# A minibinder at the surface of an AraC family regulator

The target was an AraC family transcriptional regulator from the Terrabacteria group. Its binding site spanned several helices and the adjoining loops, mixing hydrophobic side chains with basic residues and accessible backbone.

Target sequence: MTLIAEIKFQEQHQQLTVIPRERSKNILAYLHKHYAEKVTINDSATAVNISPKECIRSFKKNIHQTPIEYLLNYRVEQAKKLLRHSELSITDIALRAGFSTSAYFSKIFKERVGMTLREYRQRQG

Starting binder, 67 residues: DPPEDVLMEIQSQGTPQEVFDMLKEAQKNKEVFDFLKEKKPLIEARINVAGATEEDMAEFEKIMKGQ

A model of the two together, with the target as the first chain:
Amino acid sequence: MTLIAEIKFQEQHQQLTVIPRERSKNILAYLHKHYAEKVTINDSATAVNISPKECIRSFKKNIHQTPIEYLLNYRVEQAKKLLRHSELSITDIALRAGFSTSAYFSKIFKERVGMTLREYRQRQG
Amino acid sequence: DPPEDVLMEIQSQGTPQEVFDMLKEAQKNKEVFDFLKEKKPLIEARINVAGATEEDMAEFEKIMKGQ
Repeated sequence: MTLIAEIKFQEQHQQLTVIPRERSKNILAYLHKHYAEKVTINDSATAVNISPKECIRSFKKNIHQTPIEYLLNYRVEQAKKLLRHSELSITDIALRAGFSTSAYFSKIFKERVGMTLREYRQRQG
Repeated sequence: DPPEDVLMEIQSQGTPQEVFDMLKEAQKNKEVFDFLKEKKPLIEARINVAGATEEDMAEFEKIMKGQ
């Protein structure tokens, strides 16, 4: 069976498998769409029709981070935007960025950004 | 089971409670649990993105201390 015939067969039967690089792009799209919600690896893997272990392995191979590490960094970046462009409370920013607690948000922000939330907001000037 | 495989399994779970159950089982093996304690920041991030409450985070801390 030629490659072209195989591609047409997959299109006719709803594509259940994607090439490894495209799989990582689809996992990224899922994480970006749902970053502010509860996210599980099982839900992420189901969205692209692969096992949870393959989701982690494939994503790390191509993105050089686990999906959880990537999602955490993405949430911090969204929080920076909120700090610069709003007067929302720290609690509200944590929730909108997808962090489940303000305490964890404050801890991770300082670790990843190198300054406190208050310091960061002041620099926006 | 190798400690790295246990960590992979923990990362693949969906809920904070599922992670806690695996951590409690891992407590039975000192080599594995010591490795998981070294990876505490990753496991903490894992349960947080899954929606861990303040009560869940407190339970996580108890488990990681061996309680």

On binder helix 1, Met8 lay against target Lys53 and Ile56, and Glu9 formed a salt bridge with that lysine. Binder helix 3 supplied the center of the interface, meeting target residues that included Val39, Ile68, Ser100 and Tyr104, while the following loop and helix 4 reached target Ser100 and Thr101.

Each trial made one substitution in the parent, the best design up to that point. All structures and outcomes were computed predictions about the interface, and none was measured.

## The end of helix 3 and the target's Val39 loop

Trial 1 set A50L against the parent, and the predicted advantage went to the parent. Binder Ala50 had only grazed target Lys38 and Val39, and with leucine the binder could not be placed reliably. There was probably little room beside this loop.

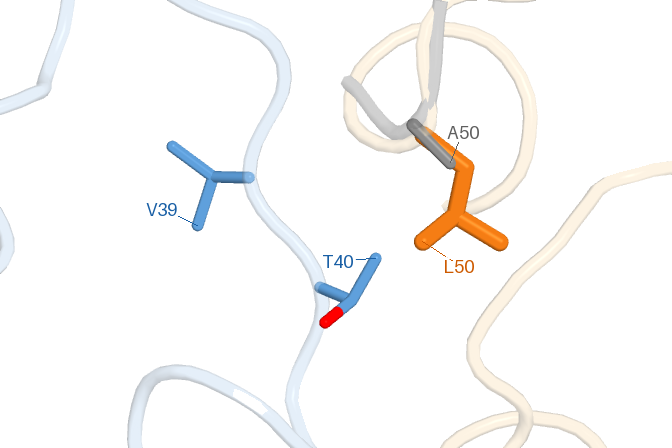
A50L overlaid on the parent's pose near target Val39 and Thr40, with the old side chain gray, the new one orange and target residues blue. Each close-up shows one of several predicted models, with close polar atoms joined by dashes; the text counts only contacts that most of the models share.

The V49S variant of trial 2 was kept as the new parent, with better predicted binding. Binder Val49 had rested on target Leu71 and Arg75 and shared a backbone hydrogen bond with target Val39. Serine gave up the packing, retained that bond and added another to the Val39 backbone, suggesting that a small polar group suited the spot. Elsewhere, binder Gln11 met target Ile56 and binder Met57 met target Tyr104, which may also have helped.

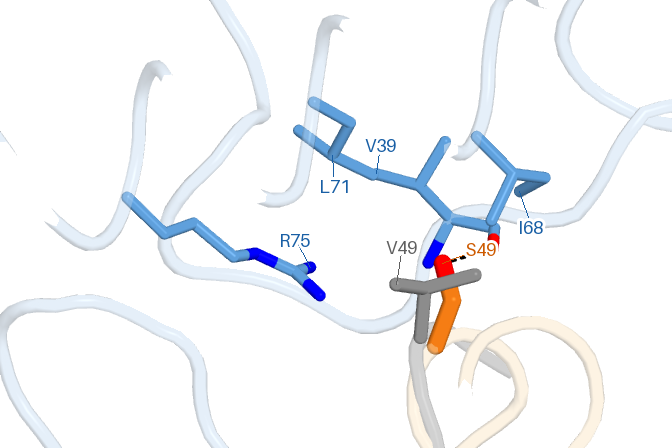
V49S with target Val39, Ile68, Leu71 and Arg75.

In trial 3, the binding prediction for A50L on this new parent was a large loss. The alanine had brushed target Lys38, Val39 and Thr40, whereas leucine again left the binder's position uncertain.

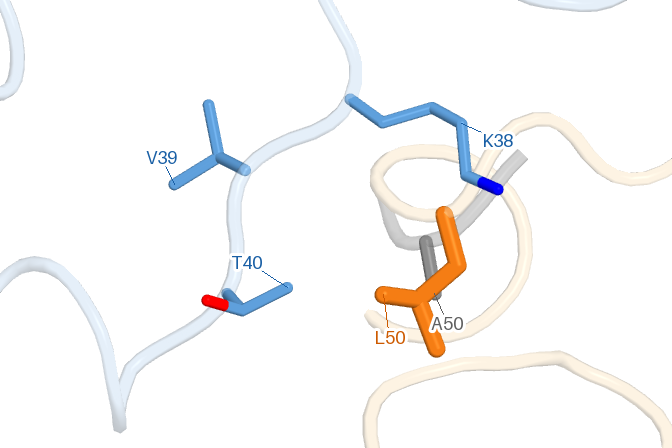
A50L with target Lys38, Val39 and Thr40.

## Along helices 3 and 4

Judged against the parent, the E44P variant of trial 4 had a far looser predicted hold. Binder Glu44 had leaned on target Tyr104 and formed a salt bridge with Lys107; the variant gave no dependable complex. Proline lacks both the charge and the amide hydrogen that a helix uses, and either absence could have mattered.

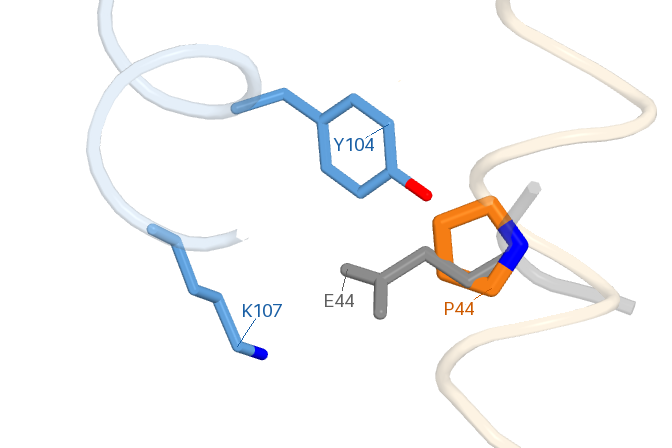
E44P with target Tyr104 and Lys107.

Trial 5, A50S versus the parent, was a predicted tie, and alanine stayed. Serine made the same glancing contact with target Lys38, Val39 and Thr40, suggesting that size mattered more than polarity here.

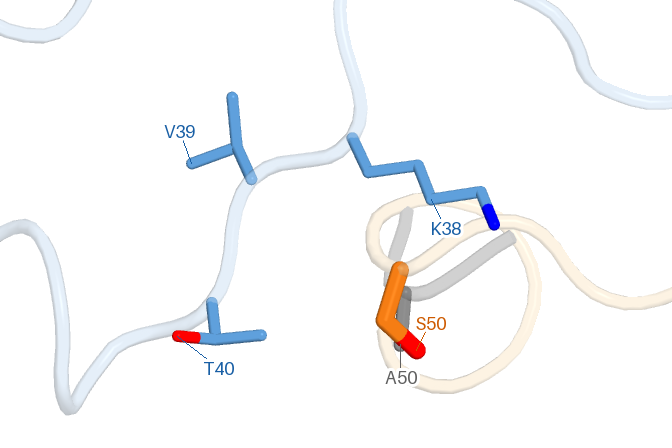
A50S with target Lys38, Val39 and Thr40.

The E54Y variant of trial 6 was dropped, with far worse predicted binding. Binder Glu54, on helix 4, had sat against target Thr101, but with tyrosine no clear binding arrangement emerged. The ring may have been too bulky, or the lost charge may have counted.

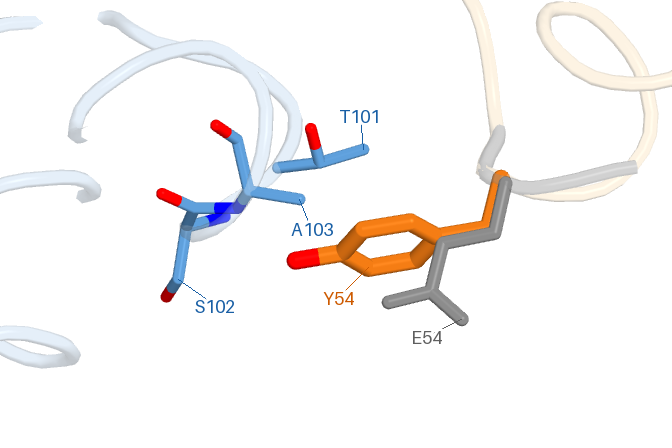
E54Y overlaid on the parent's pose near target Thr101, Ser102 and Ala103.

For A45L in trial 7, the computed result was a large loss of binding. Binder Ala45, on helix 3, had lain just within reach of target Ile68, Leu72 and Tyr104. Despite these hydrophobic neighbors, the leucine variant could not be positioned with confidence, perhaps because the gap admitted little more than a methyl group.

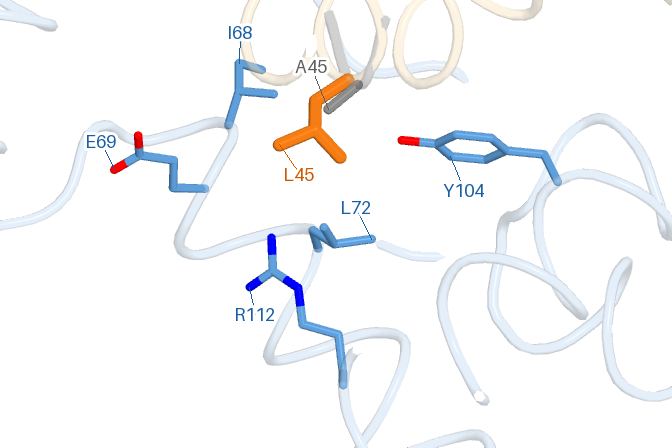
A45L with target Ile68, Glu69, Leu72, Tyr104 and Arg112.

Compared with the parent, the M57F variant of trial 8 had a firmer modelled hold and was carried forward. Binder Met57, on helix 4, had contacted target Tyr104, while phenylalanine covered both Tyr104 and Thr101. A flat, rigid ring plausibly fitted this surface better than a flexible chain. Binder Asn48 also gained a hydrogen bond to the backbone of target Ser100, and binder Ser49 traded its side-chain bond to target Val39 for one to Arg75.

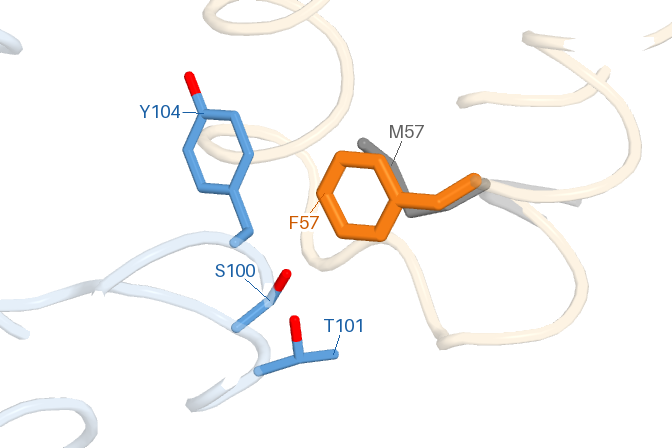
M57F with target Ser100, Thr101 and Tyr104.

## The basic residues flanking the site

Trial 9 matched D5E against the parent and ended in a predicted tie, so aspartate remained. Binder Asp5, on helix 1, had no consistent partner, whereas the longer glutamate formed a salt bridge with target Arg57. Such pairs often yield little when water competes for both charges.

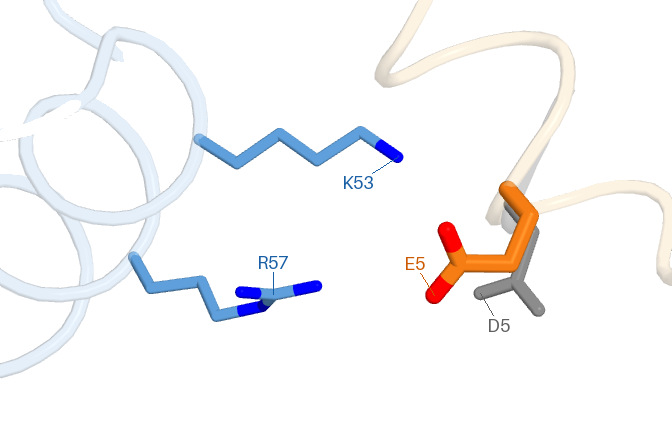
D5E with target Lys53 and Arg57.

The E61W variant of trial 10 brought neither gain nor loss in predicted binding and was set aside. Binder Glu61, on helix 4, had scarcely reached target Lys107. Tryptophan lay against it, and binder Asn48 added a hydrogen bond to the backbone of target Gly98. The new contacts may merely have offset the removal of a negative charge near the lysine.

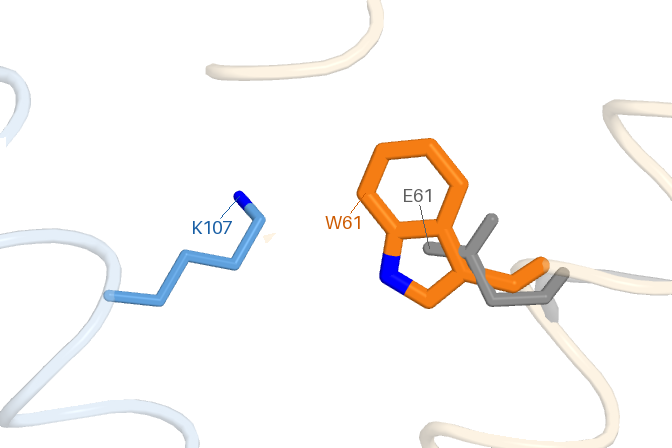
E61W with target Lys107.

## Between the Val39 and Ser100 loops

In trial 11, the prediction for A50L, now in the parent carrying Phe57, was a loss of binding. Leucine only skimmed target Lys38 and Val39, as alanine had. Binder Asn48 gained a bond to the target Gly98 backbone, but binder Leu42 left target Ile68, and binder Lys40 approached the like charge of target Lys107. The larger residue seemed to shift the binder unfavorably.

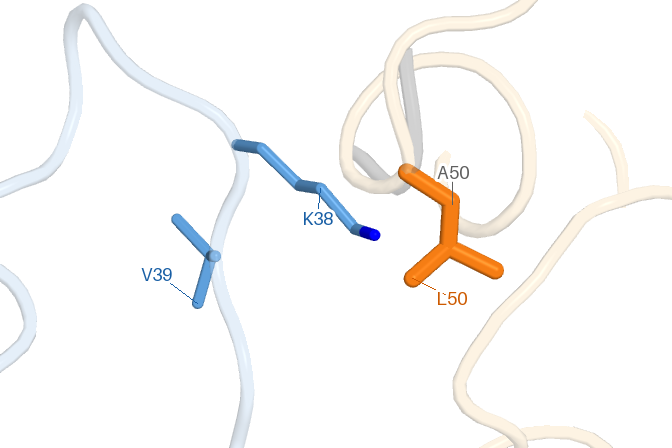
A50L with target Lys38 and Val39.

Relative to the parent, the S49T variant of trial 12 had a looser predicted hold. Threonine preserved the backbone bond to target Val39, but touched Leu71 in place of hydrogen bonding to Arg75. A new contact between binder Gln11 and target Ile68 did not compensate. Both threonine and valine ranked below serine, so branching near the backbone may have hindered polar contacts.

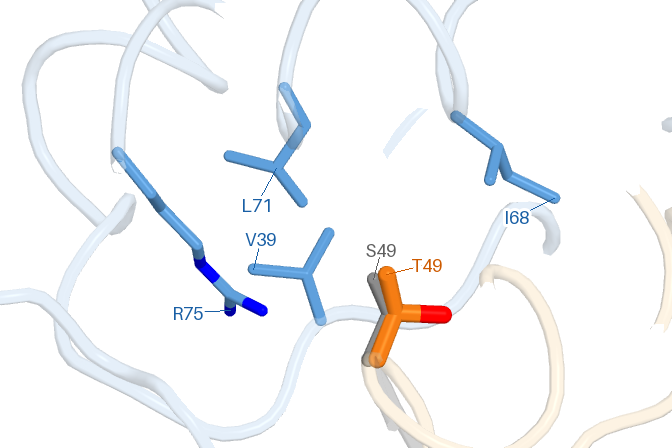
S49T with target Val39, Ile68, Leu71 and Arg75.

Trial 13 compared N48R with the parent, and the parent held a large predicted advantage. Binder Asn48 had hydrogen bonded to the backbone and side chain of target Ser100 while resting on Tyr104. Arginine yielded no trustworthy arrangement, and was probably too long to reproduce that geometry.

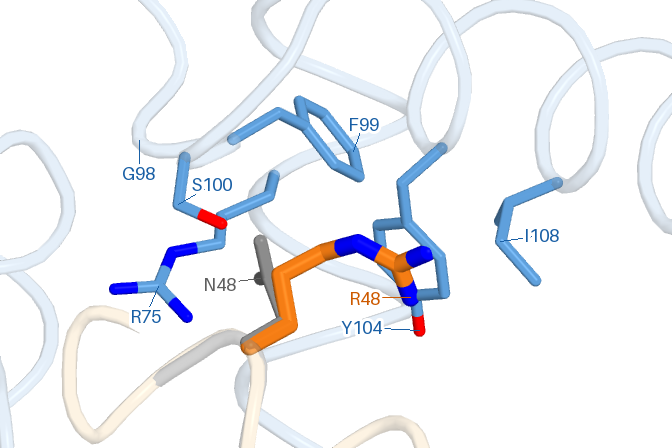
N48R overlaid on the parent's pose near target Arg75, Gly98, Phe99, Ser100, Tyr104 and Ile108.

The N48G variant of trial 14 was discarded, with far weaker computed binding. Glycine made only faint contact with target Arg75, Ser100 and Tyr104, and binder Ser49 switched its side-chain bond from target Arg75 back to the Val39 backbone. Since both enlarging and removing the side chain were costly, the fit of the asparagine amide appeared to be what counted.

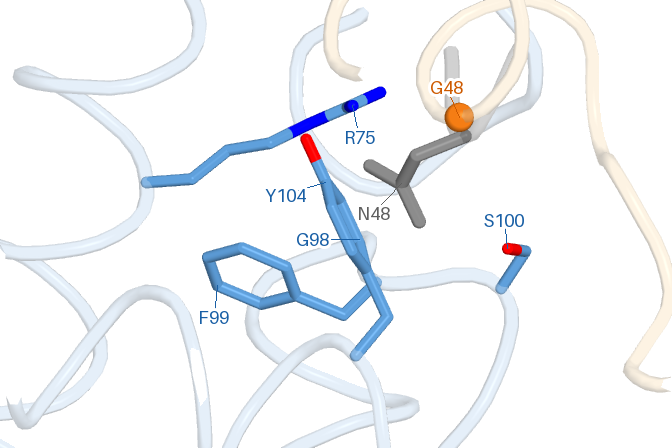
N48G with target Arg75, Gly98, Phe99, Ser100 and Tyr104.

## The target surfaces at Tyr104, Ile68 and Ser100

The binding prediction for F57L in trial 15 was a large loss. Binder Phe57 had spanned target Thr101 and Tyr104, and leucine left the complex poorly defined. Hydrophobicity alone seemed insufficient, since leucine offers neither the broad face of phenylalanine nor the reach of methionine.

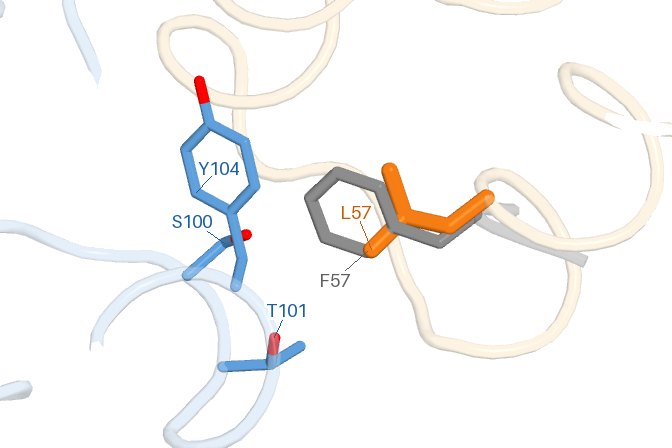
F57L with target Ser100, Thr101 and Tyr104.

Judged against the parent, the R46L variant of trial 16 had a far firmer predicted hold and replaced it. At this helix 3 position both arginine and leucine lay against target Ile68, and in the variant binder Ser49 regained its side-chain bond to the target Val39 backbone. Leucine plausibly gave the isoleucine a better nonpolar partner while removing a positive charge facing a basic site, though the contacts alone did not explain so large a gain.

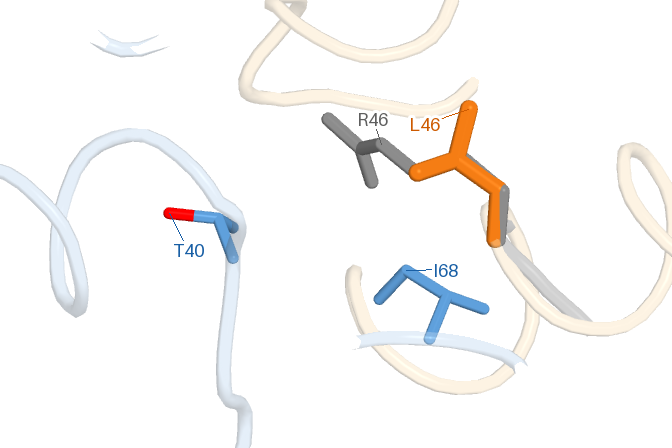
R46L with target Thr40 and Ile68.

Trial 17 set A52K against this parent, and the predicted advantage went heavily to the parent. The binder's loop residue kept its backbone hydrogen bond to target Ser100. However, binder Asn48 lost its packing against target Phe99, and binder Ser49 lost its side-chain bond to target Val39. The long, charged lysine may have unsettled its neighbors.

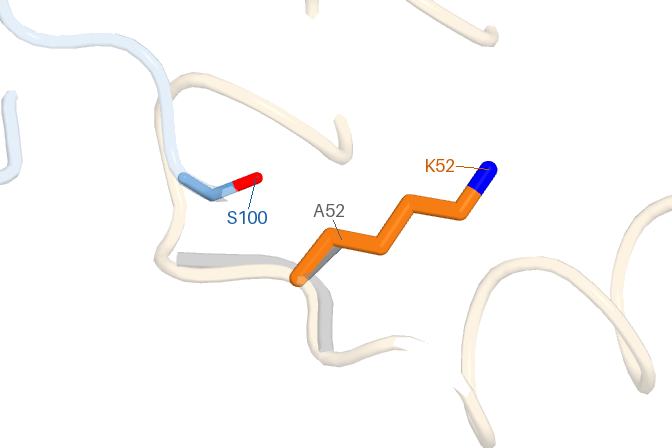
A52K with target Ser100.

## The interface as a whole

The best design carried R46L+V49S+M57F. Its predicted binding was far better than that of the starting design, and its interface was modelled with confidence.

Final sequence: DPPEDVLMEIQSQGTPQEVFDMLKEAQKNKEVFDFLKEKKPLIEALINSAGATEEDFAEFEKIMKGQ

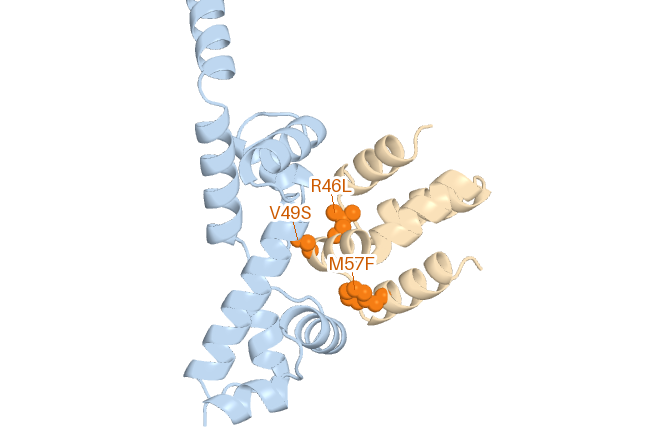
The whole final complex, with the target pale blue, the binder pale orange and the side chains changed by R46L+V49S+M57F as orange spheres.

The predictions favored a compact polar center on binder helix 3: asparagine at 48 to bond with target Ser100, and serine at 49 to bond with target Val39 and Arg75. Around it they favored leucine at binder position 46 against target Ile68, and phenylalanine at 57 across target Thr101 and Tyr104. They also supported retaining binder Glu44 beside target Lys107 and binder Glu54 beside target Thr101, although each faced only one drastic alternative. Binder helix 1 contributed contacts with target Lys53 and Ile56 through Met8, Glu9 and Gln11, none of which was varied.

The predictions disfavored leucine in place of binder Ala45, Ala50 or Phe57, lysine in place of Ala52, proline at 44, branching at 49, and either replacement of Asn48. Extra contacts with the flanking basic residues brought no predicted benefit. The favored binder stayed small where it passed close to the target, kept short polar side chains beside the target's loops, and placed hydrophobic bulk only where its shape appeared to fit.